The target is a DUF4258 domain-containing protein from Corynebacterium.

Target sequence: MELSISPHARARMEQRGVTEQEIVETLSNPDLTRPGNKPDRTIYERNIGKIVCVVTVDQTNPLVIVSAWKKN

Starting minibinder: DDDEDEEEANLSPEERRALRRAIRLNQAVREGRRRGRLDKRRIRRELRALKRLFRRLMRRGNARRWRLLFRNVSRLEAEL

Co-folded model of the target and the binder:
Amino acid sequence: MELSISPHARARMEQRGVTEQEIVETLSNPDLTRPGNKPDRTIYERNIGKIVCVVTVDQTNPLVIVSAWKKN
Amino acid sequence: DDDEDEEEANLSPEERRALRRAIRLNQAVREGRRRGRLDKRRIRRELRALKRLFRRLMRRGNARRWRLLFRNVSRLEAEL
């Protein structure tokens, strides 16, 4: 799986403590998939202790990652 | 704007609970399949309850989200 992560998105993921391994796990085997606020966005969520959320742009290759965060 | 954290700010407490319930159910199915011990009767009951909840949420707004989730749960139910 090839990912495209902008420097801005990468910096925010580091600040939030979300690793690329956690992102790949969430995208590969999500517990839940839902539409984002923008029409070409999809949100993947997986509980791995905390819930990891990953926002992608539809129909991109490499898969474009817009944002990721963790929630309880 | 790249700050998708606002995706969470627009969810009501009821909607947040609904998403967590769906996540927990999918975890339970994944774990049960991995262990070879899936309680299909309990899982079908939970799936039906989630479908009712999602249908109610569709009527209250954001039908696109809850329709997709309803479809995903229906697919899982068919695959049991």

The structures and changes in binding described here were all computed, not measured.

## E8Y

The first variant put tyrosine in place of binder E8, which formed salt bridges with target R34 and K71, hydrogen-bonded to and rested against W69, and sat near the like-charged E45. The predicted outcome was a large loss of binding. No reliable bound structure emerged, probably because a neutral ring could not replace the salt bridges.

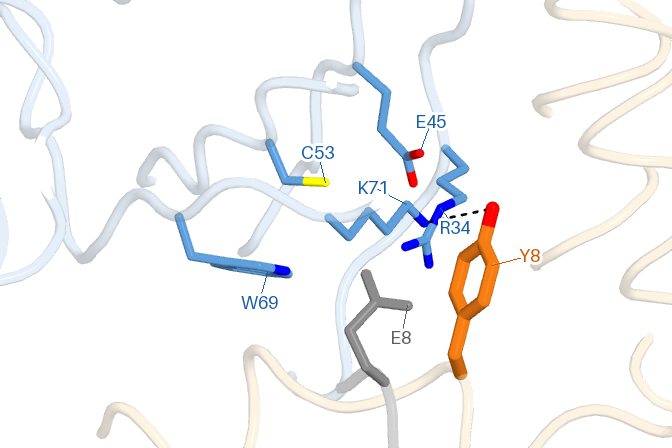
E8Y, with the old side chain in gray, the new one in orange, and target R34, E45, W69 and K71 in blue. These views use one predicted model apiece and draw its polar contacts as dashes; the discussion ignores those that don't recur across predictions.

## E8W

Tryptophan next replaced the same glutamate between target R34 and K71. According to the prediction, this variant bound far worse than the baseline, still the starting design. It could not be placed with confidence either, suggesting that aromatic bulk was a poor substitute for negative charge here.

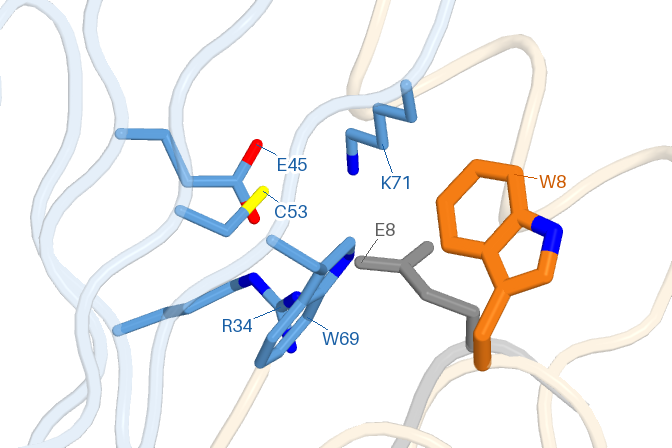
E8W beside target R34, E45, W69 and K71.

## R20L/R30Y

Binder R20 only grazed target I51 and N72, while binder R30 formed a salt bridge with target D31 near R46. The R20L/R30Y complex was modelled as less tight than the baseline. Y30 found no lasting partner, and binder N26 lost its hydrogen bond to the target D31 backbone. A looser hold on D31 was a plausible cause, though neither mutation was tested alone.

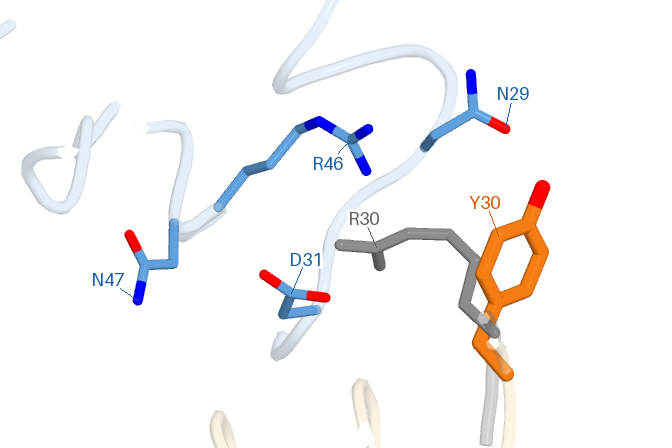
R30Y with target D31, R46 and N47.

## R65V

Binder R65 lay against target P35, close to the positive charge of target R34. The model suggested that R65V left affinity about where it was, and it was not kept. Valine preserved the P35 contact, so removing the charge was apparently not enough to help.

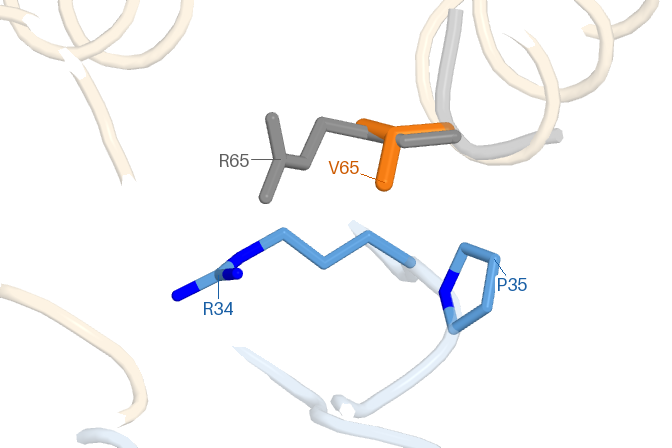
R65V next to target R34 and P35.

## D5P

Binder D5, in the first helix, had no consistent contact with the target. With D5P, predicted binding essentially stayed put, as did the baseline. Proline found no partner either, consistent with a position outside the interface.

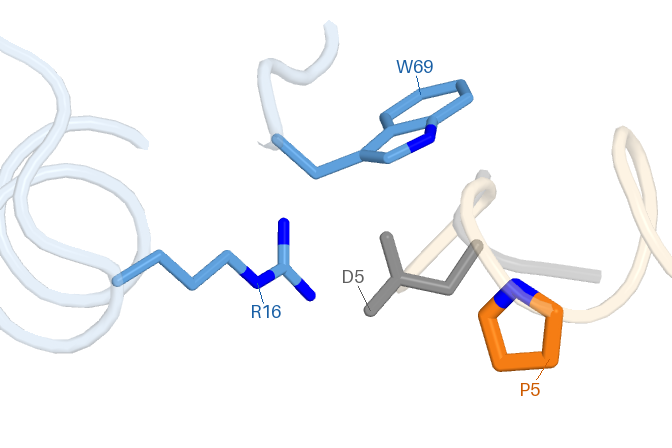
D5P with target R16 and W69.

## Q27S

Binder Q27, in the second helix, touched and hydrogen-bonded to target N47. The computed result for Q27S was tighter binding, and it became the baseline. Serine still touched N47, while binder R30 gained a hydrogen bond to the N47 backbone. The shorter side chain may have made room for that arginine.

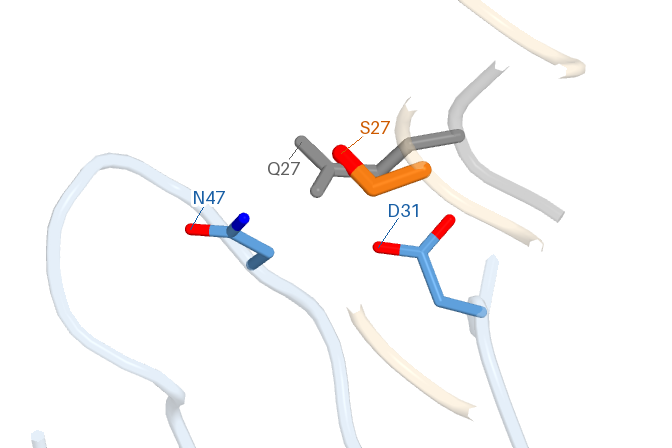
Q27S beside target D31 and N47.

## L19W/I23R

This pair changed binder L19, which leaned on target R34, and binder I23, which nestled against target L32, E45 and I51. The predicted outcome of L19W/I23R was a severe loss of binding. No dependable complex emerged. Either larger side chain might have disrupted the fit of the second helix.

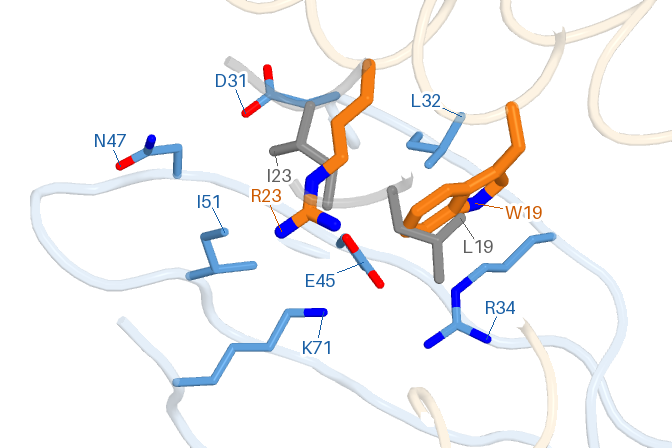
L19W/I23R with target L32, R34, E45 and I51.

## D3Q/E7W

Binder D3 only skimmed the target, whereas binder E7 lay against target G36, N37, I43 and W69 and hydrogen-bonded to N37. According to the prediction, D3Q/E7W bound far worse than the baseline. Q3 made no stable contact. W7 kept most of its neighbours but lost W69 and the bond to the N37 backbone, and binder E8 also let go of W69. The bulky ring may have been responsible, but its effect was not isolated.

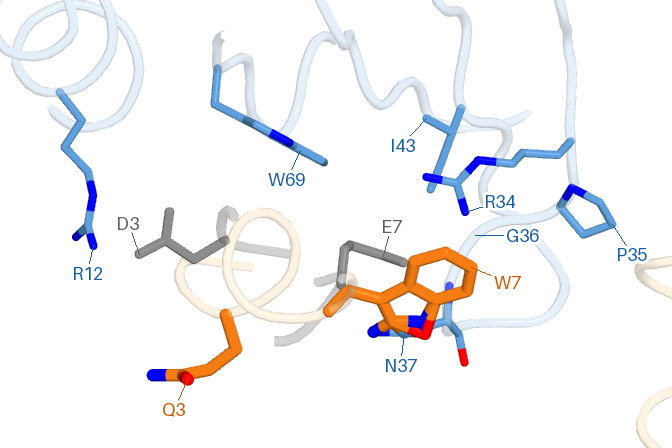
D3Q/E7W with target R12, G36, N37, I43 and W69.

## L19E/R30N

Binder L19 touched target R34, and binder R30 engaged target D31, R46 and the N47 backbone. The L19E/R30N complex was predicted to be much less tight than the baseline, and its arrangement was uncertain. Losing a nonpolar contact, a salt bridge or both could have explained this.

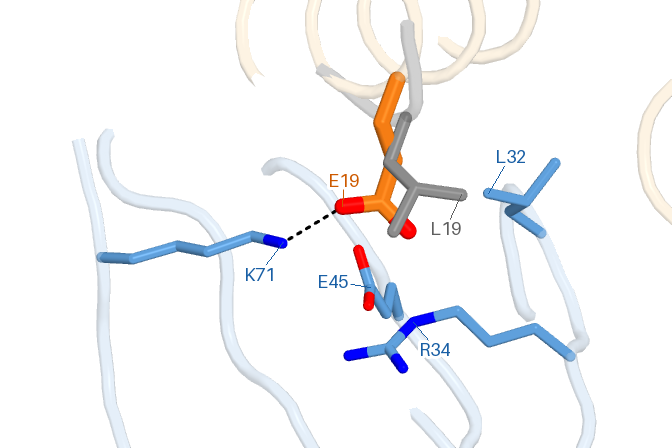
L19E near target L32, R34, E45 and K71.

## I23R

Here I23R came alone, replacing the binder's contact with target L32, E45 and I51. The model suggested that it left affinity far lower, with no trustworthy bound structure. This mutation was thus sufficient for a large loss without L19W. Despite the nearby acidic E45, the site seemed to prefer a compact hydrophobic residue.

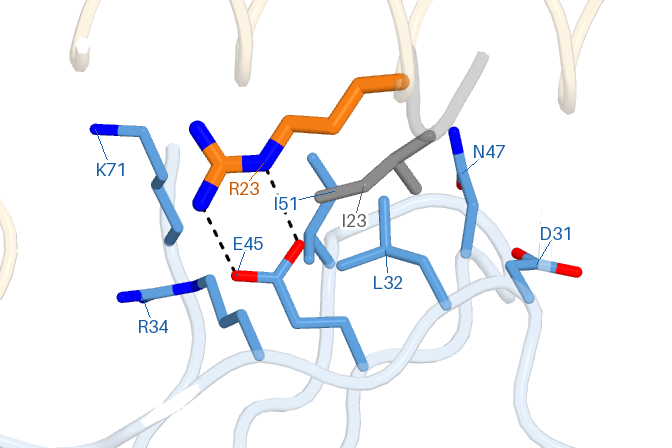
I23R among target L32, E45 and I51.

## I23K

I23K offered the same target patch a slimmer positive side chain in place of isoleucine. Predicted binding went down sharply, and again the binder had no clear placement. Like arginine, lysine probably brought charge where target L32 and I51 favored a nonpolar partner.

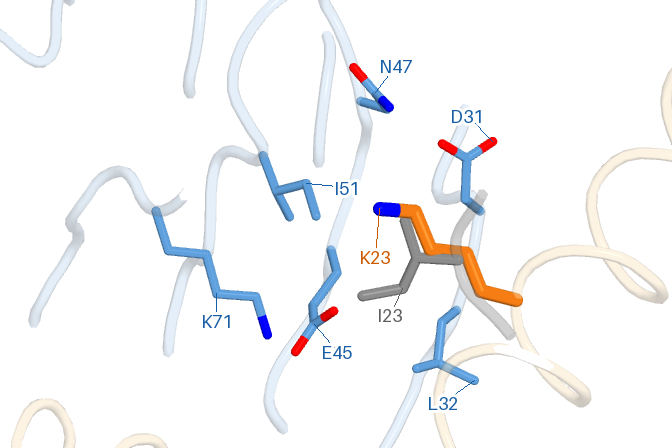
I23K among target L32, E45 and I51.

## R65M

Binder R65, in the fourth helix, still sat near the like-charged target R34. For R65M, the computation gave tighter binding, and it joined Q27S in the baseline. Methionine lay against target R34 and P35, although binder E8 lost contact with target W69. Valine had also removed the charge, without benefit on the earlier baseline, so methionine's longer reach likely mattered.

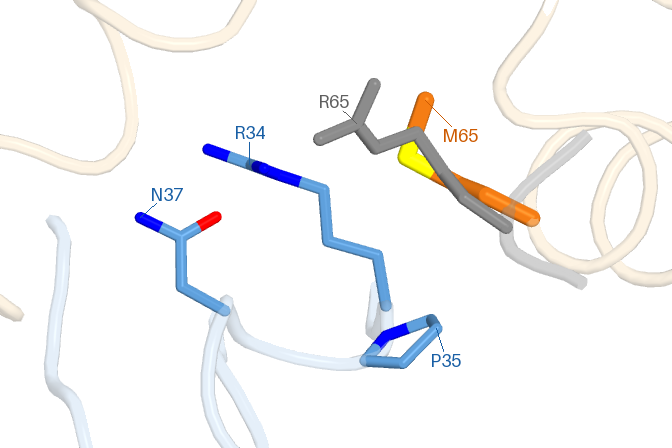
R65M with target R34, P35 and N37.

## D5E

D5E lengthened a binder side chain that had no regular target partner. The predicted outcome was no real change in binding, and the baseline stood. Glutamate also stayed out of the interface, which probably explained why it mattered as little as proline.

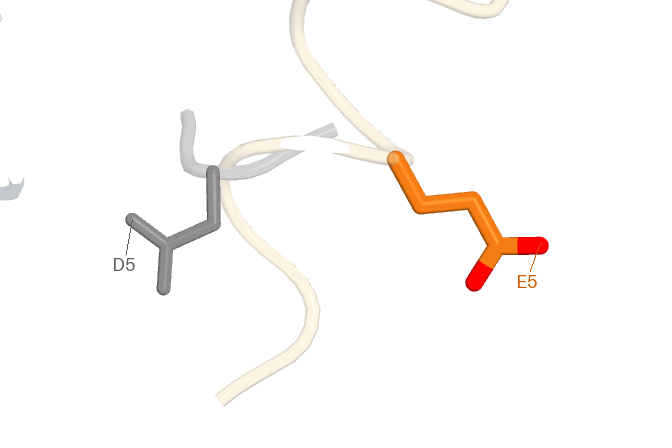
D5E, with the old binder laid onto the new pose and no target residue close enough to draw.

## D3E

Binder D3 had no persistent target contact in this baseline. According to the prediction, D3E bound about as well, and it was not carried forward. E3 formed a salt bridge with target R41 and touched V55, V66 and S67, but binder E8 lost its bridge to target R34. The gains and losses may have cancelled.

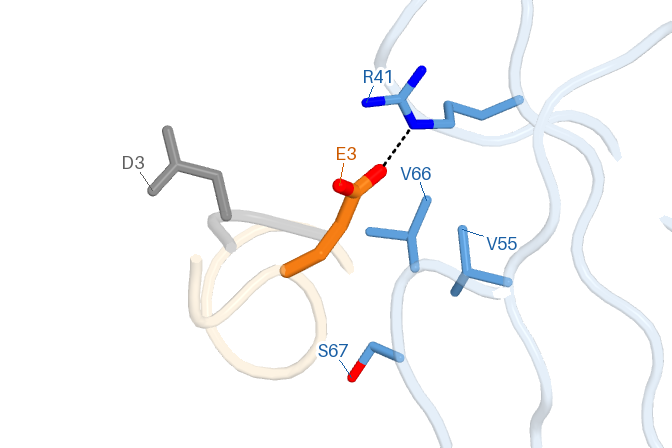
D3E with target R41, V55, V66 and S67.

## I23N/L69W

Binder I23 and L69 both touched target L32, with I23 also reaching target E45 and I51. The I23N/L69W complex was modelled as far weaker than the baseline and had no reliable geometry. Another polar replacement for I23 fitted the earlier pattern, although the large tryptophan could also have contributed.

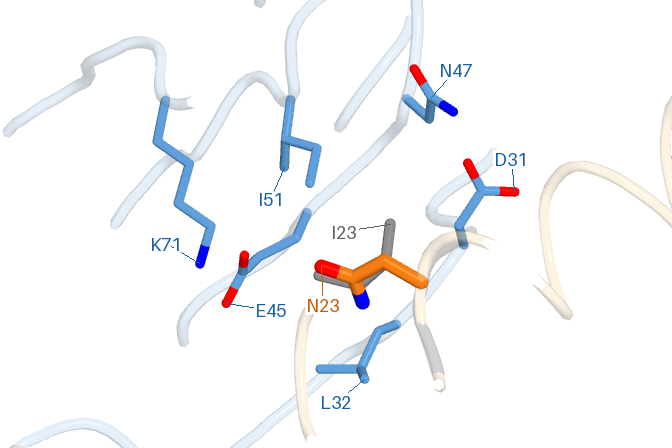
I23N, with the variant laid onto the earlier design's pose, near target L32, E45 and I51.

## A22N/R24I

Binder A22 only brushed target L32, and binder R24 hydrogen-bonded to the backbone of target N72. The model suggested that A22N/R24I raised affinity, and both mutations entered the baseline. N22 settled against L32 as binder L19 lost that contact, while I24 gave up the hydrogen bond and only grazed target N47. Closer packing at position 22 may have helped, but the contacts did not settle which mutation deserved credit.

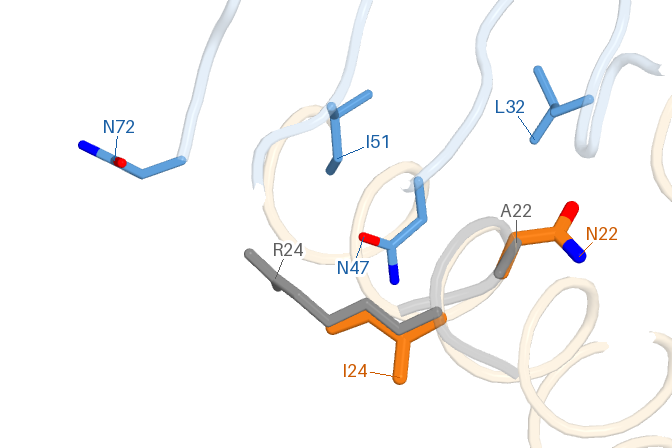
A22N/R24I with target L32, N47, I51 and N72.

## R30L

Binder R30 still paired with target D31, leaned on R46 and hydrogen-bonded to the N47 backbone. With R30L, predicted binding went down. Leucine hardly reached D31, and binder S27 lost its hold on N47. The arginine's polar contacts apparently outweighed any repulsion from R46.

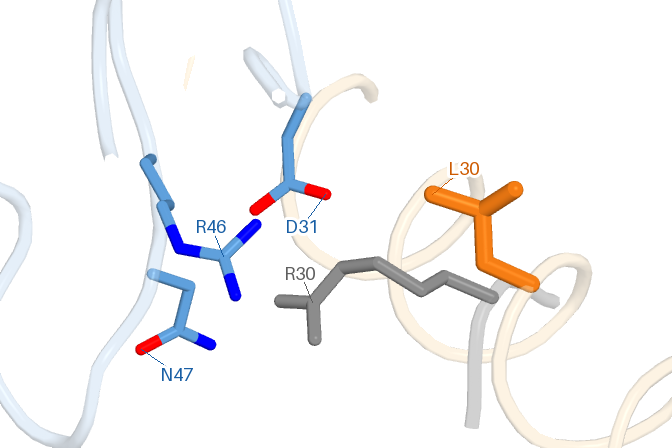
R30L beside target D31, R46 and N47.

## N22F

N22F put an aromatic ring where the binder's asparagine met target L32. The computed result was weaker binding. Phenylalanine made only glancing contact with target D31 and L32, although binder L19 regained L32. The ring may have been too large to sit where asparagine had.

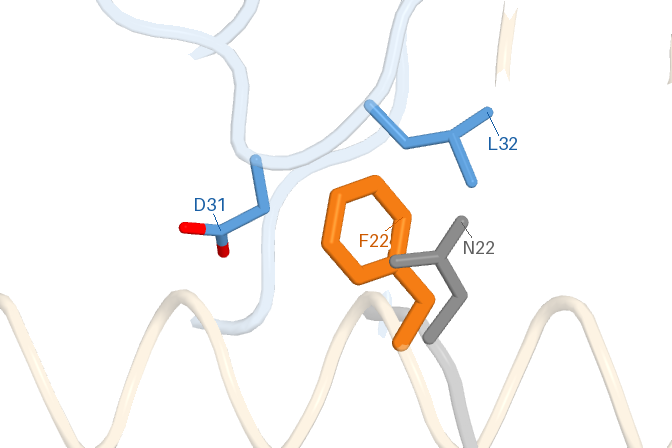
N22F next to target D31 and L32.

## E7H

E7H replaced the binder glutamate that lay against target G36, N37, I43 and W69 and bonded to the N37 backbone. The predicted outcome was no real change in binding, so it was not kept. Histidine lost the hydrogen bond but retained those neighbours and added target V55, suggesting that fit mattered more than charge here.

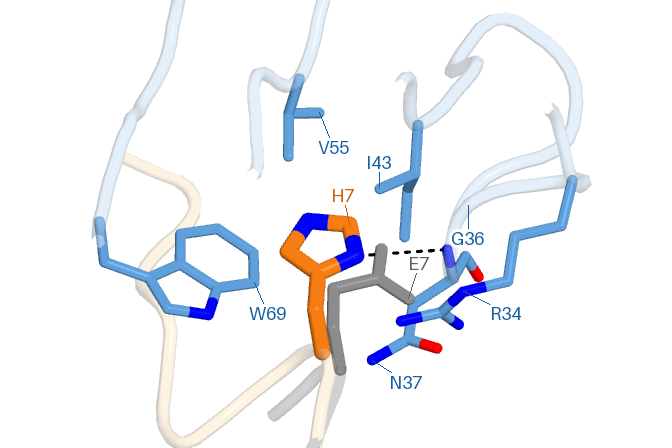
E7H with target G36, N37, I43, V55 and W69.

## The final design

The best design carried A22N/R24I/Q27S/R65M. It was predicted to bind far better than the starting minibinder, with a confidently modelled interface.

Final sequence: DDDEDEEEANLSPEERRALRRNIILNSAVREGRRRGRLDKRRIRRELRALKRLFRRLMRRGNARMWRLLFRNVSRLEAEL

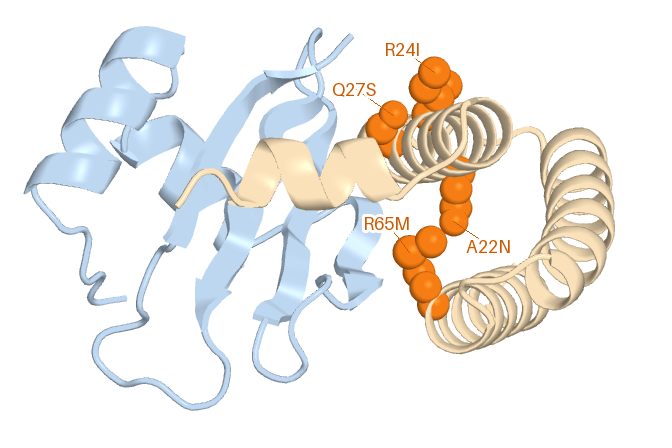
The final complex, with the target in pale blue, the binder in pale orange and the side chains that differ from the start as orange spheres.

## What this target wants

In the binder's second helix, the predictions favored a compact hydrophobic residue at 23, against target L32 and I51, and an arginine at 30, paired with target D31. They also favored a small serine at 27 beside target N47, and asparagine at 22 together with isoleucine at 24.

In the first helix, they favored glutamate at 8, between target R34 and K71, and accepted glutamate or histidine at 7, against target I43 and W69. Binder position 5 tolerated both substitutions tried. In the fourth helix, they preferred a long, uncharged methionine at 65, reaching target R34 and P35.

The predictions argued against large aromatics at binder positions 8 and 22, positive charge at 23, and giving up the arginine at 30. Tryptophan at 7, 19 or 69 appeared only in much weaker paired variants, so the case against each remained uncertain.